# Mutating a helical minibinder against a DUF3568 family protein

The target is a bacterial DUF3568 family protein: MPKKTFIALALLSVLVTATGCDTSLQVGDKVMGIQSGSFFFTDGTLRTQYKGASFDKTWEACEKTLKDMKALNIVKQKKISSGTMEAVMEGENVTITVEYVERDLTMVAVRIGVSGNNFASSLVHKKVKENLMKR

The starting binder has 85 residues: MEKEYLEELFDEYDEADESDEDVIEYYMLRFLLRMSPRGLLPREMKQLQKKAAASGSDEDYQQVIEYFKKHAKELVEALLKSEAQ

In silico complex, binder last:
């Protein structure tokens, strides 16, 4: 069996599937896996980039997260490649900003409260990532 | 008014299903949002969260969840005490 290094990617995912999915590389599962990058907490806002997630899918995951956490008064402004959601949780203002970085790489920034709350924002990020993985 | 809300918050948590991590995380967030601005969040809890964030491991995160579950009553008592003053 020749060692081909493939390259495989060049052979189209369809061909791998057509050859019987069977012994094939699980590129789809790993590519569909969601990874968060490093977290940066600056100026009260906790930011990271989610690899494997498009802007639209990430936006939807953030919406679902706010609803799952029963946030009140959700106000959304979505543009083509960026947007913000504002809401209230437990009397604190929550702002989530979502920005397109490149295909399958999206930035999410979470700010909770006037001065920012790292711990609470990290819980929101965790839930966003979980909601991305359910899709 | 705040005191009654905090008592209701704890009663809701106390009746919740502690085996459901999503539910526990929801209540943990609500407690955090009340405690952090008042400076009442325990240092150990903050340290556990920092460790979990740095490692990204499920095991370290579970230590945060277990800390919250074990100390939730003490946390709400601290909030109630701060409101009585």
């Amino acid at each position: 069996m020749p060692k081909k290094t493939f390259i495989a990617l060049a052979l189209l995912s369809v061909l791998v599937t057509a050859t019987g999915c069977d012994t094939s590389l699980q590129v789809g599962d790993k590519v569909m896996g969601i990874q968060s990058g490093s977290f940066f907490f600056t100026d009260g806002t906790l930011r990271t980039q989610y690899k494997g997630a498009s802007f639209d899918k990430t936006w939807e995951a953030c919406e679902k997260t706010l609803k799952d956490m029963k946030a009140l008064n959700i106000v959304k402004q979505k543009k083509i490649s960026s947007g913000t959601m504002e809401a209230v949780m437990e009397g604190e203002n929550v702002t989530i900003t979502v920005e397109y970085v490149e295909r399958d790489l999206t930035m999410v920034a979470v700010r909770i409260g006037v001065s920012g709350n790292n711990f609470a924002s990290s819980l929101v990020h965790k839930k966003v990532k979980e909601n991305l993985m359910k899709r | 008014m705040e005191k009654e809300y905090l008592e209701e918050l704890f009663d809701e948590y106390d009746e919740a299903d502690e085996s459901d991590e999503d539910v526990i995380e929801y209540y943990m967030l609500r407690f955090l949002l009340r405690m952090s601005p008042r400076g009442l969040l325990p240092r150990e809890m903050k340290q556990l969260q920092k460790k979990a964030a740095a490692s990204g491991s499920d095991e370290d995160y579970q230590q945060v969840i277990e800390y919250f579950k074990k100390h939730a009553k003490e946390l709400v008592e601290a909030l109630l005490k701060s409101e009585a003053q």

The target's site combines hydrophobic residues (M69, M89, F119, A120, L123) with acidic E90 and E92 and basic K70, K126 and K127. The binder's helix 2 lies across it, supported by helices 1, 3 and 4.

All structures and outcomes here come from computer predictions of the interface, not from measurements. Each mutant is compared with the current lead, initially the starting binder.

## R30E

The binder's R30, in helix 2, forms a salt bridge with the target's E90. Which binds more tightly, R30E or the current lead?

Prediction: The lead, by far. The mutant has no reliable binding pose, probably because reversing the charge turns attraction to E90 into repulsion.

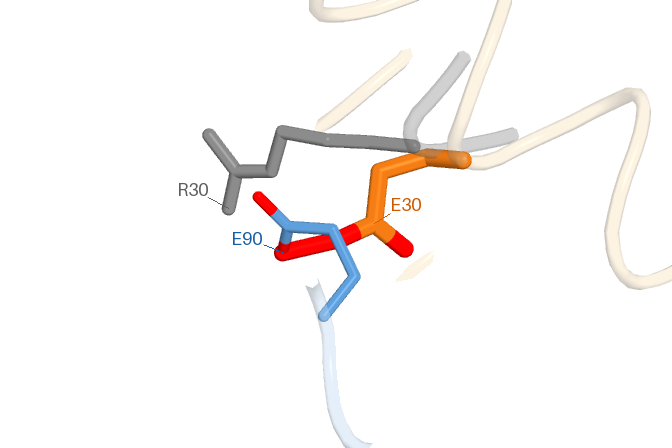
R30E near E90, with the old side chain gray, the new one orange and target residues blue. Here and below, any dashes link polar atoms that lie close in one sampled model; the text goes by what most predictions agree on, which may be fewer bonds.

## M28I

M28, in helix 2, rests against the target's L123. Is M28I a tighter or looser binder?

Prediction: Much looser. I28 keeps no lasting target contact, and the binder shifts. Shorter, branched isoleucine seems to lack methionine's reach.

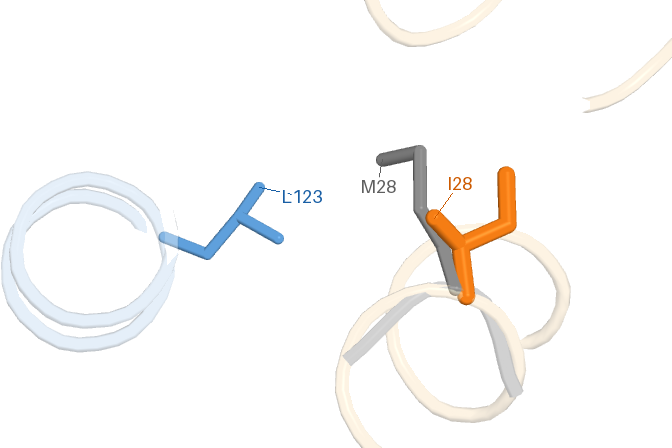
M28I beside the target's L123.

## E25Q and L32Y

In helix 2, E25 pairs with the target's K126 and K127, while L32 touches F119. How does this double mutation rate?

Prediction: Harmful, most likely. Y32 hydrogen-bonds to the target's N117 and adds packing, but neutral Q25 loses both salt bridges and the pose moves. Either lost charge or added bulk could be responsible.

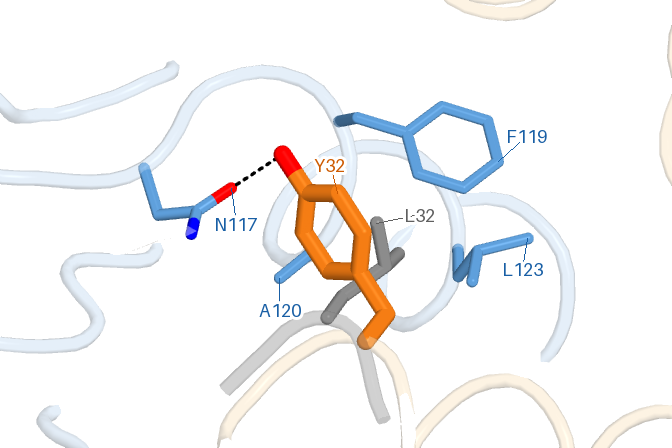
L32Y among the target's N117, F119, A120 and L123.

## E21D and R30Y

E21, in helix 2, has no consistent target contact; R30 pairs with the target's E90. Would this mutant beat the current lead?

Prediction: Probably not; it falls far short, with no dependable pose. Tyrosine cannot replace the salt bridge, though E21D may also contribute.

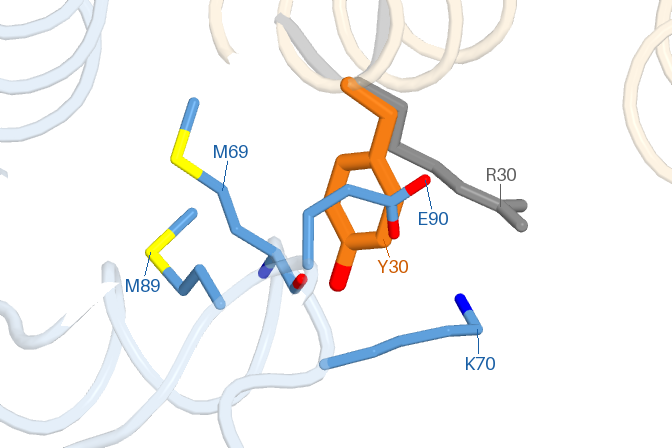
R30Y, laid onto the earlier pose, near the target's M69, K70, M89 and E90.

## Y5W

Y5, in helix 1, leans on the target's E90 and hydrogen-bonds to it. Which binds better, Y5W or the current lead?

Prediction: The lead. W5 only grazes E90, and the binder repositions. The larger ring apparently cannot reproduce tyrosine's hydrogen bond.

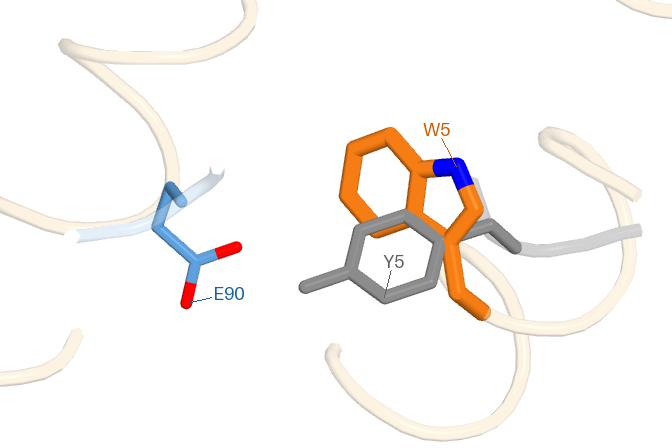
Y5W beside the target's E90.

## E21Q

This mutation neutralizes the binder's E21, which has no regular partner on the target. Does binding tighten or loosen?

Prediction: It loosens sharply, and no convincing pose emerges. Direct contacts do not explain this.

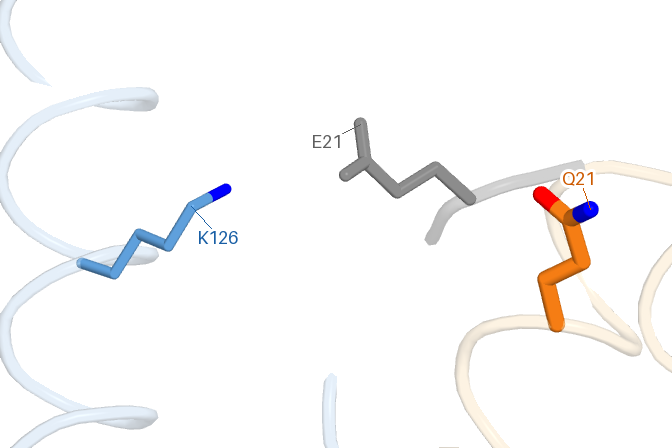
E21Q, laid onto the earlier pose, near the target's K126.

## Q49L

Q49, in helix 3, touches the target's F119 and hydrogen-bonds to S122. Is leucine a useful replacement?

Prediction: Most likely it hurts. L49 still meets F119 but cannot hydrogen-bond. The binder shifts, gaining contacts with the target's K70 while Y5 and R34 lose bonds to E90. That rearrangement may be the real cost.

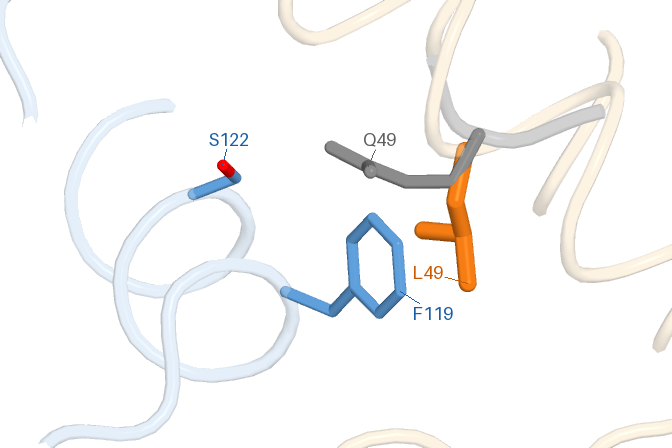
Q49L with the target's F119 and S122.

## L29S

L29, in helix 2, nestles among the target's M69, M89, A120 and L123. If built, would L29S outperform the current lead?

Prediction: Probably not; it is far weaker and finds no trustworthy pose. Small, polar serine presumably leaves this hydrophobic pocket unfilled.

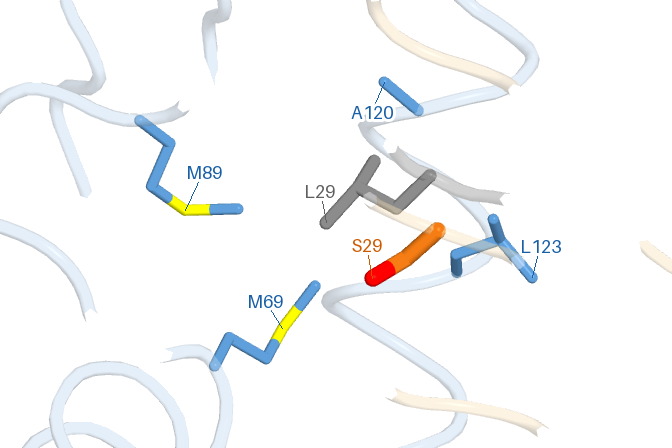
L29S amid the target's M69, M89, A120 and L123.

## Y5H and Y61L

Y5 hydrogen-bonds to the target's E90, and Y61, in helix 4, lies against L123 and K126. Which holds tighter, this mutant or the current lead?

Prediction: The lead, by a wide margin. The mutant's placement is uncertain. Shrinking both tyrosines may remove too much support, but their effects cannot be separated here.

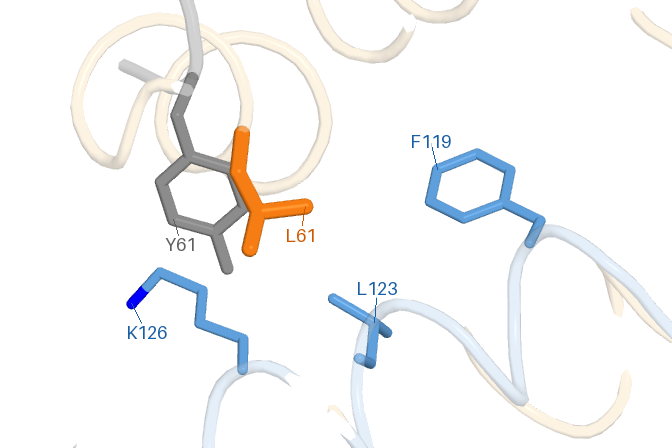
Y61L, laid onto the earlier pose, near the target's F119, L123 and K126.

## G56Q

G56 sits in the loop after helix 3, without a stable target contact. Is G56Q tighter or looser?

Prediction: Much tighter, and it becomes the current lead. Q56 reaches the target's F39. The pose shifts, bringing the binder's M28, A52 and Y61 onto F119 as L41 and M45 leave it. Both the added contact and the repacking plausibly help.

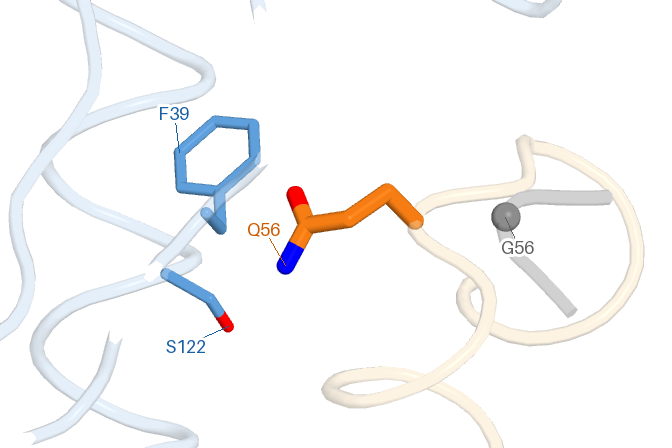
G56Q near the target's F39 and S122, with the old binder laid onto the new pose.

## Q56R and V64P

Q56 now touches the target's F39, and V64, in helix 4, touches F119. Does changing both help or harm?

Prediction: It most likely harms binding. R56 keeps F39, reaches the target's L46 and hydrogen-bonds to N118, while P64 still meets F119. Proline may disrupt the helix, although arginine cannot be cleared of blame.

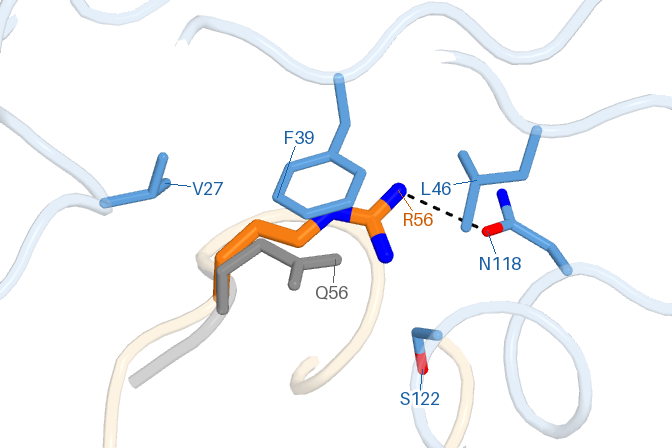
Q56R among the target's V27, F39, L46, N118 and S122.

## Y5H and Y26I

Y5 engages the target's E90, while Y26, in helix 2, covers M69 and K70. Would this mutant surpass the current lead?

Prediction: Probably not; they come out even. H5 preserves the hydrogen bond, and I26 lies against the target's D68 and M69. Each substitute seems to retain enough of its tyrosine's role.

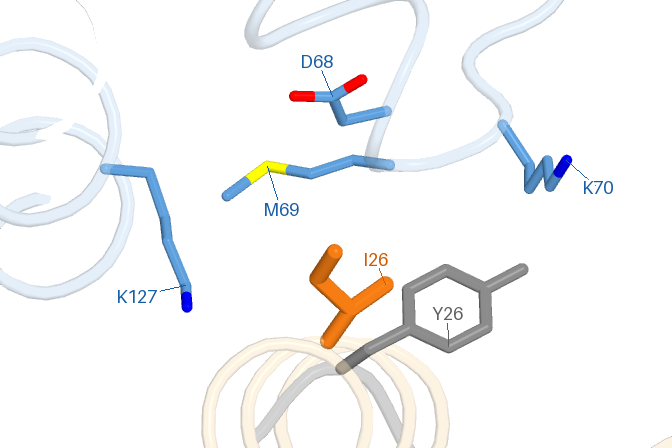
Y26I near the target's D68, M69, K70 and K127.

## Y5R and P37N

Y5 hydrogen-bonds to the target's E90; P37, in helix 2, just brushes E92. Which binds more strongly, this mutant or the current lead?

Prediction: The lead, by a long way. N37 hydrogen-bonds to E92, but R5 fails to engage E90 despite its complementary charge. Losing that bond is a plausible cause, though neither mutation is tested alone.

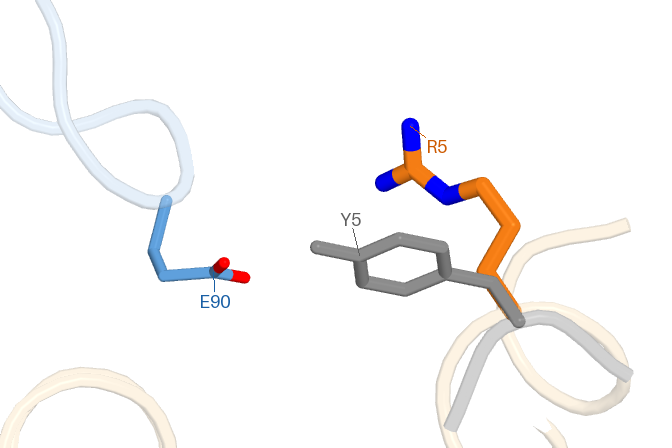
Y5R near the target's E90.

## P37R and M45F

P37 scarcely reaches the target's E92, and M45, in helix 3, no longer has a steady target contact. Is this mutant tighter or looser?

Prediction: Tighter, so both mutations carry forward into the current lead. R37 forms a salt bridge with E92 and hydrogen-bonds to E90's backbone, while F45 makes no persistent contact. Arginine suits this acidic patch, but an indirect contribution from F45 remains possible.

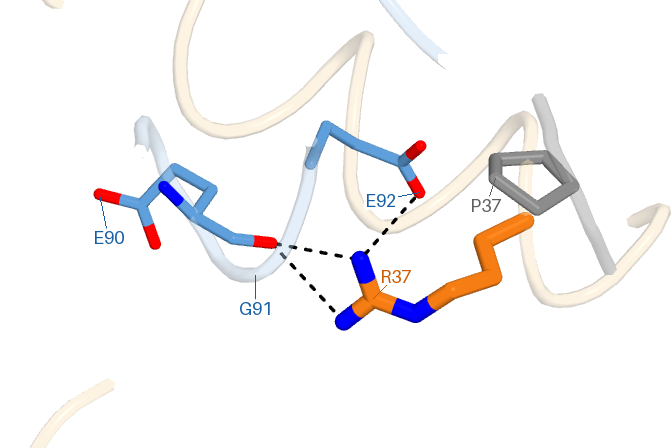
P37R beside the target's E90, G91 and E92.

## Y26N and A53K

Y26 covers the target's M69 and K70, and A53, in helix 3, touches N118. How does this pair rate?

Prediction: Very harmful, most likely. K53 still touches N118, but N26 hardly reaches the target. Lost hydrophobic packing on M69 could explain the drop, though lysine may share responsibility.

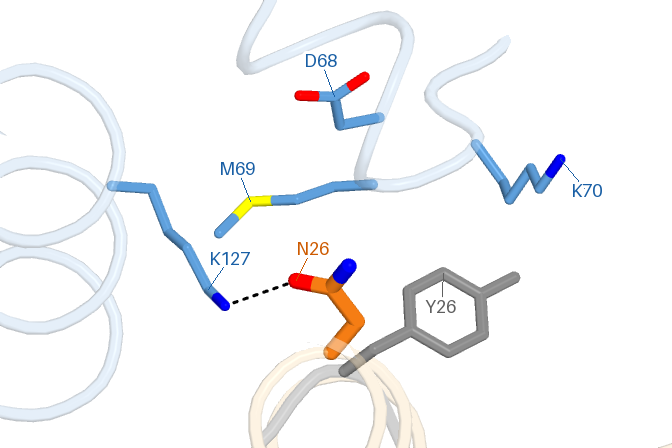
Y26N near the target's D68, M69, K70 and K127.

## L29M

L29 fills the pocket formed by the target's M69, M89, A120 and L123. Would methionine do better?

Prediction: Probably not; the two are level, and the lead stays. M29 touches the same four residues, suggesting that a similarly sized hydrophobic side chain suffices.

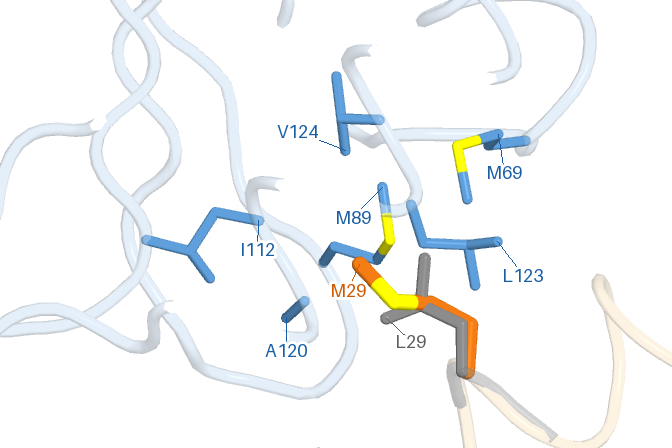
L29M among the target's M69, M89, I112, A120, L123 and V124.

## A53N

A53 rests on the target's N118. Which binds more tightly, A53N or the current lead?

Prediction: Neither; they look equivalent. N53 hydrogen-bonds to the target's N118, S122 and F119 backbone, while the binder's A52 loses its packing on F119. The new bonds may merely repay lost packing and displaced water.

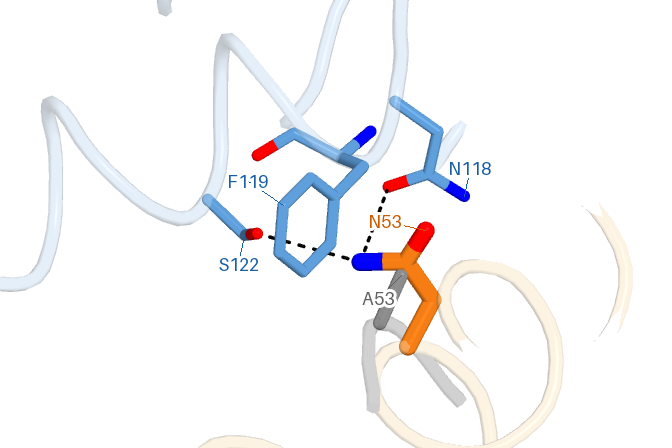
A53N with the target's N118, F119 and S122.

## L33I

L33, in helix 2, contacts the target's M89, E90 and I112. Is L33I tighter or looser?

Prediction: Neither; it matches the lead, which stays. I33 retains those contacts and adds E92, so this surface appears to accept either shape.

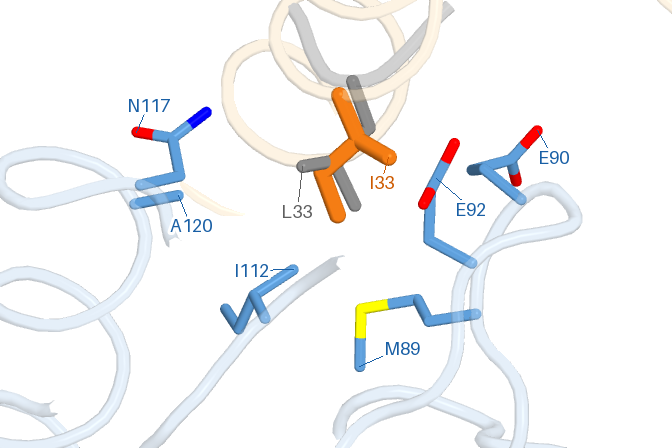
L33I near the target's M89, E90, E92, I112, N117 and A120.

## What this target wants

The best design carries G56Q, P37R and M45F, and is predicted to bind far better than the start: MEKEYLEELFDEYDEADESDEDVIEYYMLRFLLRMSRRGLLPREFKQLQKKAAASQSDEDYQQVIEYFKKHAKELVEALLKSEAQ

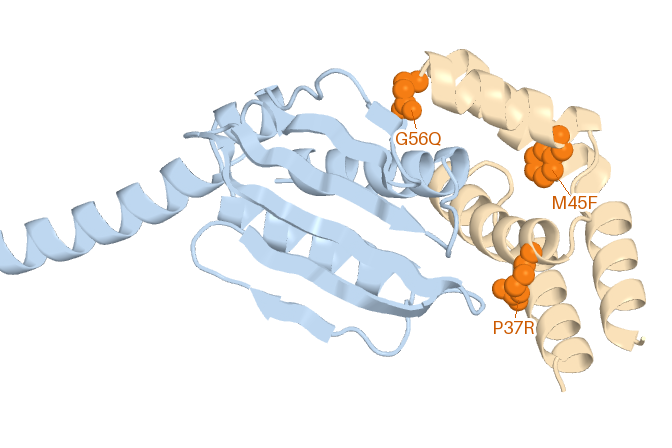
The final complex, with the target pale blue, the binder pale orange and changed side chains as orange spheres.

The predictions favor a hydrophobic center on the binder's helix 2: leucine or methionine at 29, leucine or isoleucine at 33, methionine at 28, and tyrosine or perhaps isoleucine at 26. Binder residues M28, L32, Q49, A52, Y61 and V64 surround the target's F119, and Q56 extends the interface to F39.

Around that center, the favored design matches charges. Its R30, R34 and R37 face the target's E90 and E92, while D22 and E25 face the lysines at 126 and 127. Position 5 appears to need a hydrogen bond to E90, from tyrosine or possibly histidine.

The models argue against an acid at 30, serine at 29, isoleucine at 28, tryptophan at 5, leucine at 49 and glutamine at 21. Proline at 64 and asparagine at 26 are suspect, but appear only in double mutants. Extra contacts alone do not guarantee tighter predicted binding.